Mutational analysis of a minibinder against ZapB

The binder covers a long, mostly helical surface of ZapB, a cell division protein from Gammaproteobacteria. Leucine, isoleucine and methionine side chains make up much of this surface, with lysines and a few other polar residues among them. The 88-residue binder lays two helices along it.

Target sequence: MLDISAISAGLSSMKVAMDIAKGLKDSTTAINDATVNFKIAELLEAMSEVKMHLVEAKDENIELKEKIKELEKALNQKDEVIFRDGYYYLSAPQSGKPEGPFCSHCYSSSNELTLLTEVTGMLRNMGKYKCPSCEQRFGK

Starting binder: VNPKELNERNEDIQEEVIKNLSSIISLFLELLKVRKELKKAKGKKAKKLSKKIKKINKKIDKAIKKFDKVIDKAEDLEDEAIEVEERV

Predicted complex (target, then binder):
Amino acid sequence: MLDISAISAGLSSMKVAMDIAKGLKDSTTAINDATVNFKIAELLEAMSEVKMHLVEAKDENIELKEKIKELEKALNQKDEVIFRDGYYYLSAPQSGKPEGPFCSHCYSSSNELTLLTEVTGMLRNMGKYKCPSCEQRFGK
Amino acid sequence: VNPKELNERNEDIQEEVIKNLSSIISLFLELLKVRKELKKAKGKKAKKLSKKIKKINKKIDKAIKKFDKVIDKAEDLEDEAIEVEERV
């Protein structure tokens, strides 16, 4: 989300700092040490205000980066499967993890990888696989 | 231009402003130090320190001009952010 008020407040703080710095630009070598020391103190205070706005900008950008990371993670999960022979399978199966087949319905509707259960006996005539989540049958 | 790009530019501009302010503050501190030394100095040393003060003031002027350019960038960013928000 773009915060115009925060951007404007930051710009205002920068302009205050510029006005302080310009006060010495119109000076000759005759500016006394107390005036220089006072201007240094004012600039330090102005820099603290700008640093506060920088912290706010960093916090907002961290929130945006975290949201992008979440979206990228969801997209990468879709890239980790392949569609083969009517079923979804892991594109890089790992030892000890089933490659598939995964339920097409659960993956298409809710991005969930639900391993299909093999049906045994005479019930196989009504579909070789059954999804334990949505209970659909596959593989006539 | 998207809101994420504008927010990243805002962070970059704020960092650049802090760098410019730090430089300007360092120059003012140097100026103060050299002016204190000048009060104690006579002859050739005083003349040398007066010349150094002129050089420091010139550096301050250049640093202020550089800072002004960064503020121009911040004004442009504010204008772009307003246009994105209004969409008219």

All structures and binding effects described here come from computation, and none should be taken as an experimental result. Each design is made from the current lead, initially the starting binder, and is compared with it. Mutations are always in the binder.

Design 1. With L to Y at position 21, the binder is predicted to bind much more weakly. L21, in the first helix, sits against target A17 and M47. Tyrosine keeps these neighbors and also reaches target L43 and V50, while binder K4 and N7 lose contacts near the start of the helix. The larger, hydroxyl-bearing ring probably fits this nonpolar site poorly and shifts the binder.

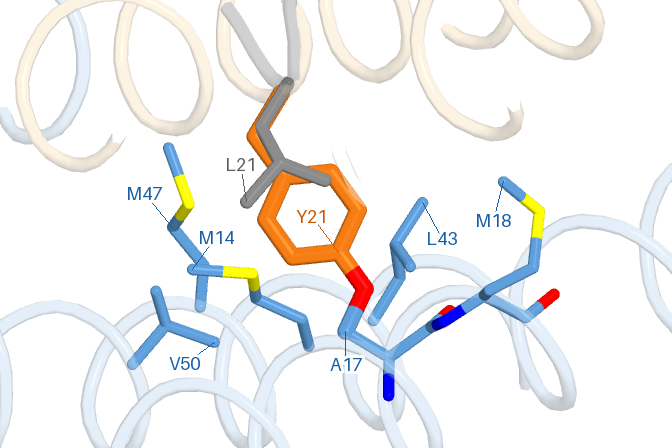
L to Y at position 21 near target A17, L43, M47 and V50, with the old binder laid onto the new pose, the old side chain in gray, the new one in orange and target residues in blue. The close-ups each come from a single predicted structure, whose polar contacts are dashed; the discussion ignores those that don't recur across predictions.

Design 2. Changing K to L at position 4 is expected to help. The lysine, near the binder's N-terminus, touches only target I68, whereas leucine lies across L64, K65 and I68. Binder E8 also gains a salt bridge to target K65. A nonpolar side chain likely suits this patch better than a positive charge beside a lysine. This design becomes the current lead.

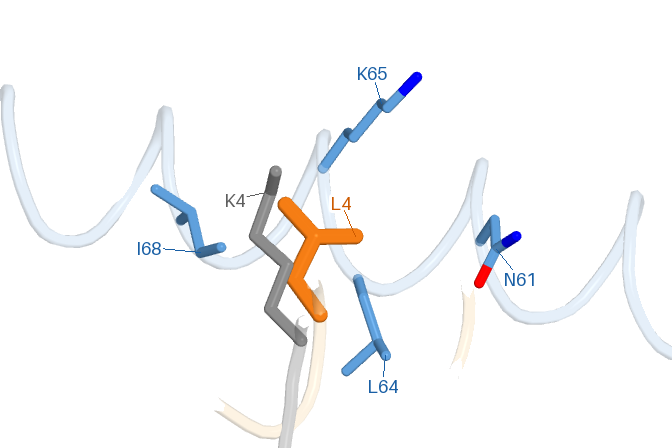
K to L at position 4, with target L64, K65 and I68.

Design 3. The mutation I to L at position 24 leaves the ranking essentially unchanged. Isoleucine only grazes target A21 and L43, and leucine grazes A21, so the exchange involves little of the interface. The current lead stays.

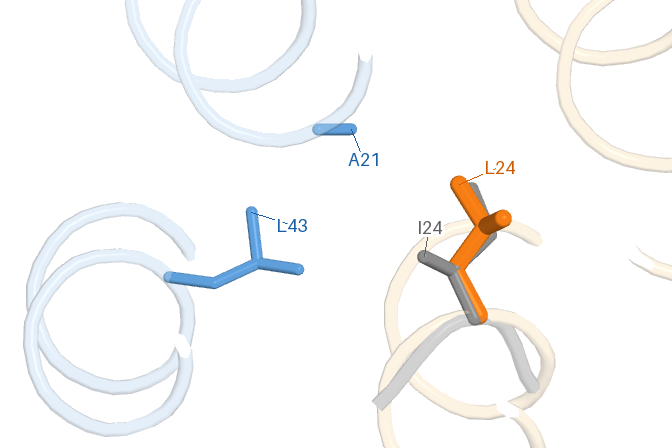
I to L at position 24, with target A21 and L43.

Design 4. Combining I to V at position 64 with F to Y at position 67, both in the second helix, gives about the same predicted binding. Valine loses target A21 but keeps M18, K22 and K25. Tyrosine stays against target A17 and M18 and adds a hydrogen bond to the backbone of M14. The changes may be small or may offset each other, and the pair is not kept.

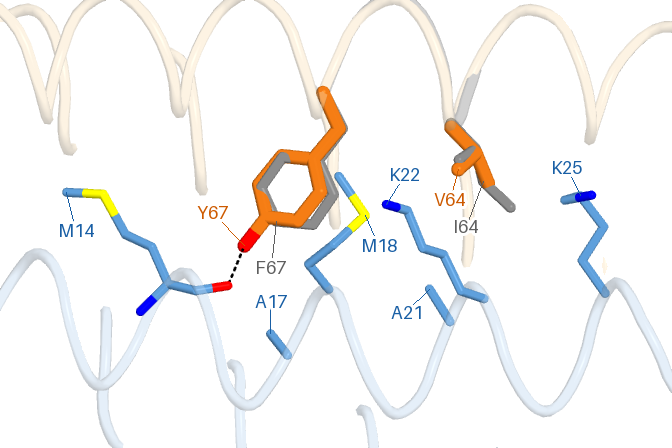
I to V at position 64 and F to Y at position 67, with target M14, A17, M18, A21, K22 and K25.

Design 5. This design carries L to F at position 4, N to G at position 7 and E to P at position 85, and it ranks level with the current lead. F4 still covers target K65 and I68, but neither it nor G7 reaches L64. P85 gives up target I4, and the salt bridge from binder E8 disappears. The contacts do not explain why these losses cost so little. Nothing is carried forward.

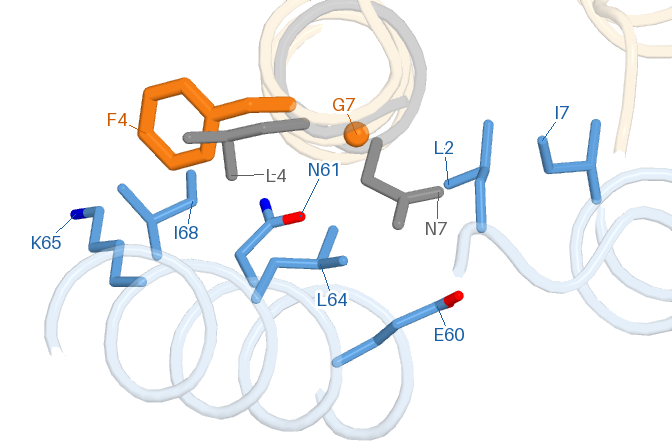
L to F at position 4 and N to G at position 7, with target N61, L64, K65 and I68.

Design 6. Introducing D to E at positions 12 and 68 is expected neither to help nor to hurt. Position 12 has no lasting target contact in either form. The longer E68 keeps target M18 and forms a salt bridge with K22, but exposed ion pairs compete with water and often add little. The current lead is retained.

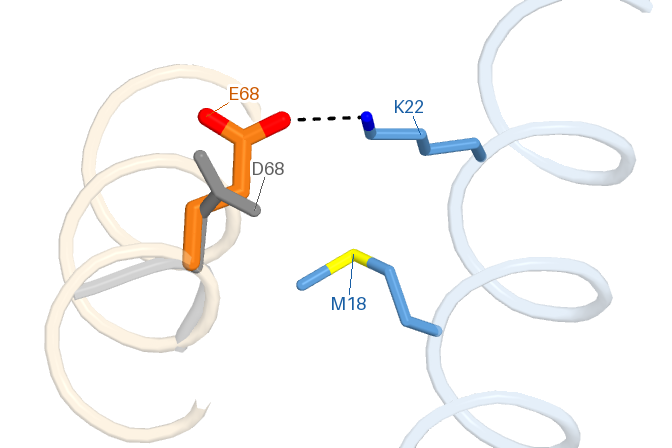
D to E at position 68, with target M18 and K22.

Design 7. With S to K at position 22 and I to V at position 25, predicted binding hardly moves. Binder K22 rests on target M47, which serine only brushed, but brings a like charge near target K51. Valine keeps target L43 and L44 and loses M47. Gains and losses may balance, and neither mutation is adopted.

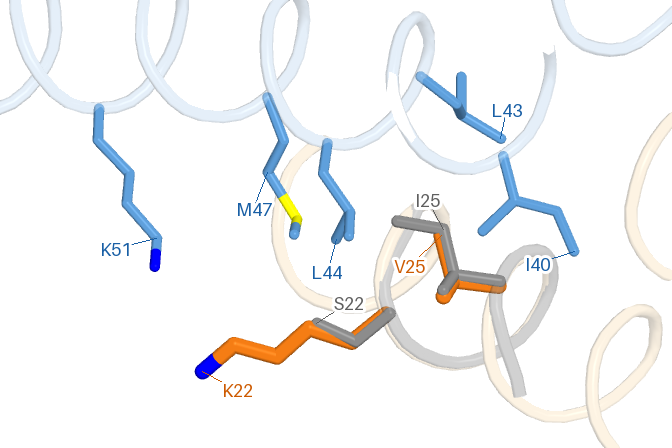
I to V at position 25 and S to K at position 22, with target L43, L44, M47 and K51.

Design 8. The mutations E to L at position 8, I to E at position 64 and A to F at position 81 together rank lower. L8 trades the salt bridge to target K65 for contact with N61, and F81 extends from target L2 to I4 and I7. E64 stays by target K22 and K25 but leaves M18 and A21. Losing that nonpolar cover is a plausible cause, though it is not tested alone. The design is dropped.

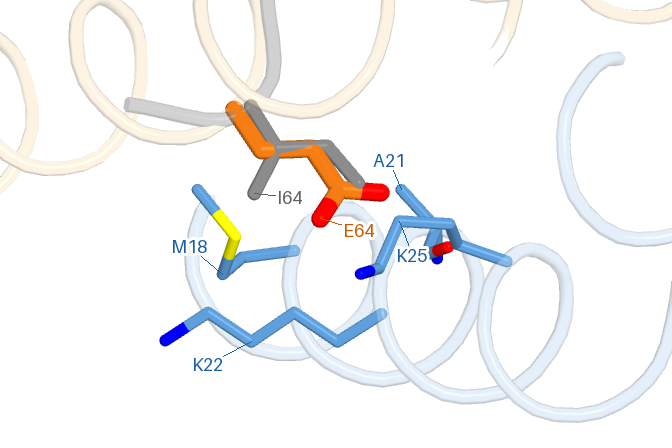
I to E at position 64, with target M18, A21, K22 and K25.

Design 9. Pairing L to R at position 31 with F to Y at position 67 yields a binder predicted to bind more tightly. L31 touched target T28, while arginine donates hydrogen bonds to the backbone of L24 and K25. These residues end a target helix, where free carbonyls generally welcome a positive donor. Y67 again hydrogen bonds to target M14 and now also rests against it. Design 4 gained nothing with Y67, which hints at the arginine, but neither mutation is isolated. Both enter the new current lead.

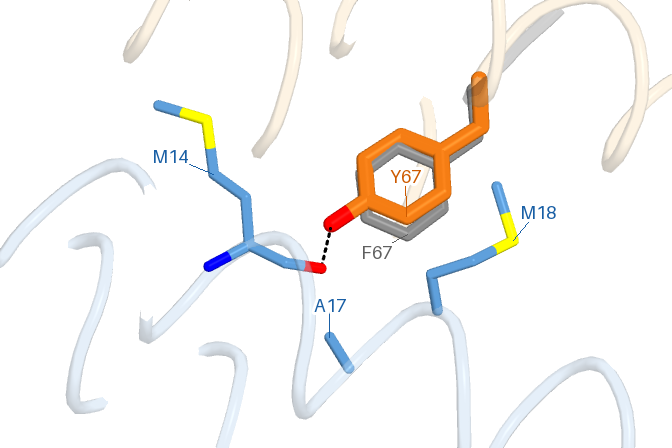
F to Y at position 67, with target M14, A17 and M18.

Design 10. A design with L to A at position 21, F to R at position 28 and E to K at position 85 is far inferior by the score. Alanine keeps target M47 but loses A17. F28 lay among target A21, L24, K25, I40 and L43, whereas arginine retains only L24 and a hydrogen bond to the A21 backbone. K85 still touches target I4, and binder R35 loses its bonds to target I31 and D33. Stripping nonpolar bulk from the central interface is the likely cause, and the design is discarded.

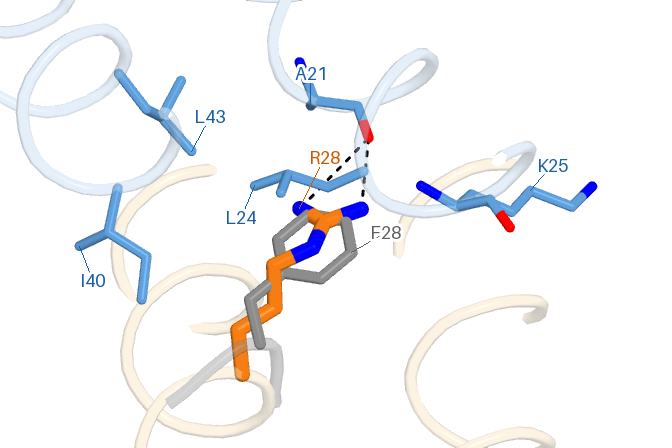
F to R at position 28, with target A21, L24, K25, I40 and L43.

Design 11. Making E to L at position 8, I to V at position 71 and A to V at position 74 produces no clear change in rank. L8 forfeits the salt bridge to target K65. V71 keeps target M18 but withdraws from M14 and K15, while V74 touches M14 and newly reaches L11. One valine may make up for the other. The current lead stands.

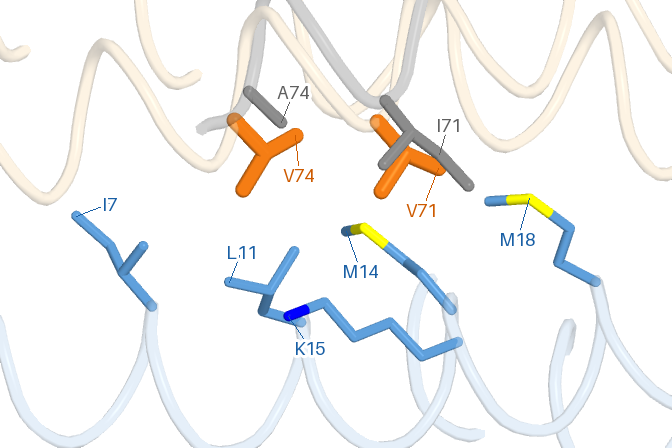
I to V at position 71 and A to V at position 74, with target L11, M14, K15 and M18.

Design 12. Together, E to D at position 15, I to K at position 24 and R to M at position 31 are expected to hurt badly. The shorter D15 keeps target L54 but loses the salt bridge to K58. Binder K24 places a charge against nonpolar target A21, and M31 cannot replace the arginine's hydrogen bonds to the target backbone. Any of these could contribute, and none is kept.

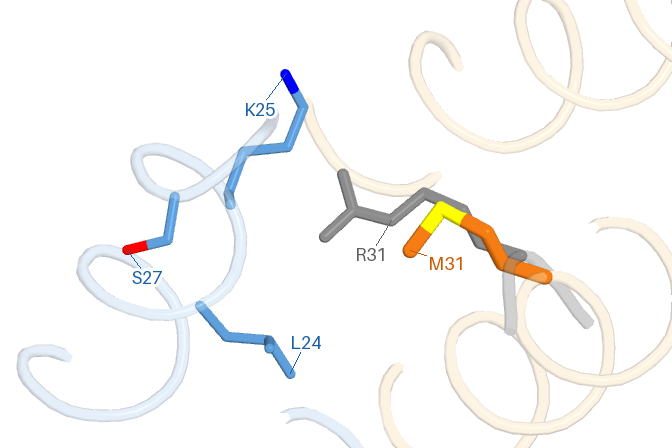
R to M at position 31, with target L24, K25 and S27.

Design 13. The combination of N to S at position 7, Q to V at position 14 and I to V at position 64 ranks higher. Serine gives up a backbone hydrogen bond to target N61 and only skims the surface. V14 keeps target M14 and L54 but loses H53 and a hydrogen bond to the L54 backbone. V64 again loses target A21. Valine may suit the nonpolar surroundings of position 14 better than glutamine, but the contacts, mostly losses, do not explain the gain. All three mutations pass into the current lead.

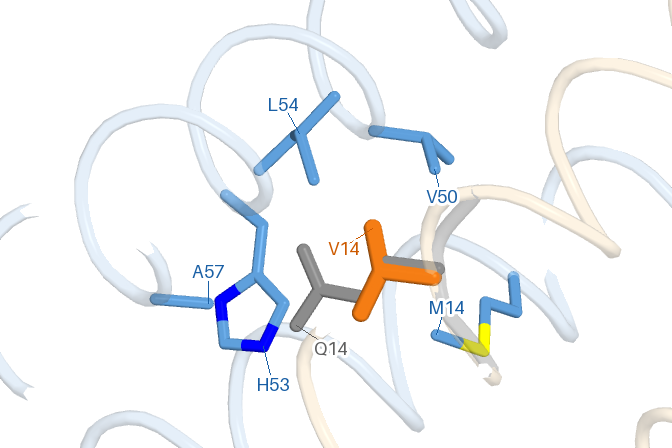
Q to V at position 14, with target M14, H53 and L54.

Design 14. With E to A at position 37 and D to G at position 61, the design is comparable by the score. Position 37 makes no consistent target contact before or after. Glycine removes the salt bridge to target K25, which therefore appears dispensable. The current lead is unchanged.

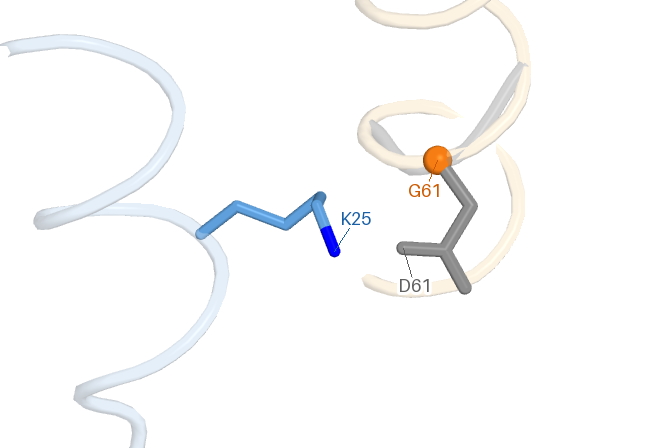
D to G at position 61, with target K25.

Design 15. Changing S to I at position 23 and D to E at position 68 leaves predicted binding about where it was. Neither residue at position 23 engages the target steadily. As in design 6, E68 adds a salt bridge to target K22 with no evident benefit, and here binder E11 loses its hydrogen bond to target N61. The pair is set aside.

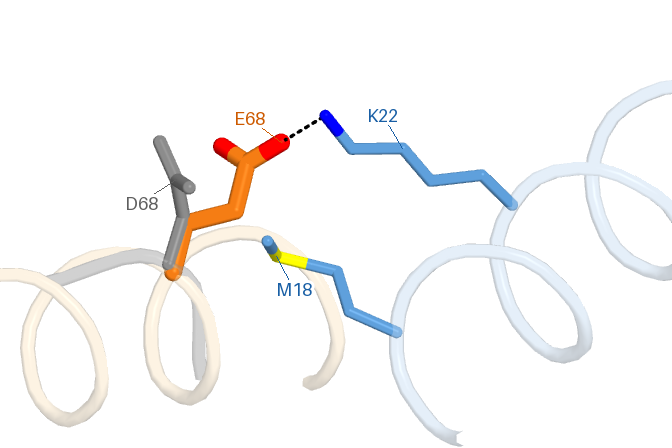
D to E at position 68, with target M18 and K22.

Design 16. On its own, E to I at position 85 is expected to be neutral. Both side chains touch target I4, so this site near the binder's C-terminus seems indifferent to the loss of charge. The glutamate stays.

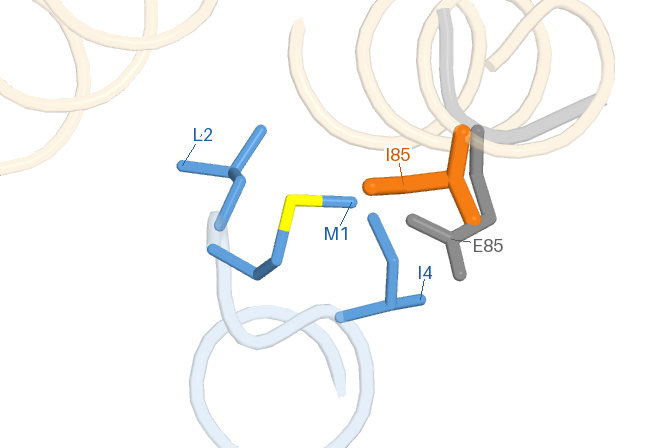
E to I at position 85, with target M1, L2 and I4.

Design 17. With E to V at position 15, L to Y at position 21 and R to E at position 31, the design ranks far lower. Its placement on the target is too uncertain for new contacts to be read. In the current lead, these positions meet target L54, the A17 and M47 pair, and the L24 backbone, respectively. Y21 was already damaging alone, and glutamate cannot donate the arginine's hydrogen bond, so both are plausible causes. The design is not kept.

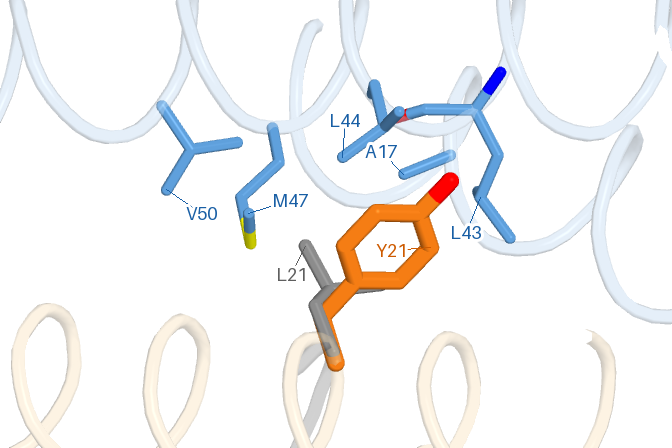
L to Y at position 21 near target A17, L43, M47 and V50, with the variant laid onto the earlier design's pose.

Design 13 is the best overall, with a confidently modelled interface, and is predicted to bind much more tightly than the starting binder. It carries L4, S7, V14, R31, V64 and Y67 in place of the original residues.

Final binder: VNPLELSERNEDIVEEVIKNLSSIISLFLERLKVRKELKKAKGKKAKKLSKKIKKINKKIDKAVKKYDKVIDKAEDLEDEAIEVEERV

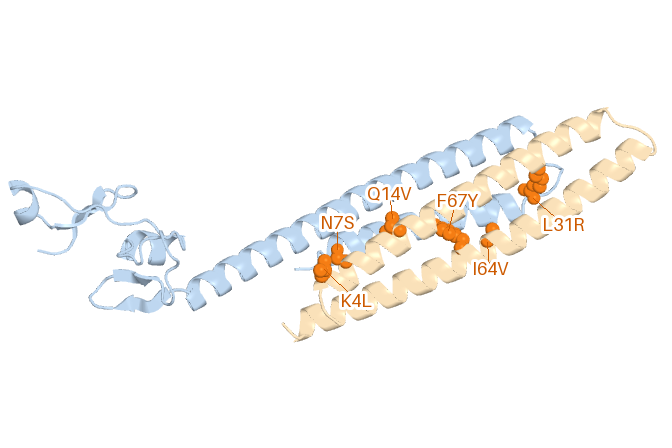
The whole final complex, with the target in pale blue, the binder in pale orange and side chains that differ from the start as orange spheres.

The predictions favor a continuous nonpolar face of well-fitted side chains. In the binder's first helix, V14, I18, L21, I25 and F28 cover the target from L54 and V50 through M47 and L43 to L24. Leucine suits position 21, and position 4 favors a nonpolar residue over lysine against target K65 and I68. In the second helix, a branched nonpolar residue at 64, an aromatic one at 67 and I71 cover target M14 and M18.

Among polar contacts, the predictions favor arginine at position 31, bonded to the target backbone at L24, although the evidence comes only from combined mutations. Adding or removing the peripheral salt bridges from binder positions 8, 61 and 68 appears to matter little, and position 85 is tolerant. The clearest change to avoid is tyrosine at position 21. With less certainty, the predictions also disfavor alanine there, charged residues at positions 24, 28 and 64, shortening E15 to aspartate, and giving up R31.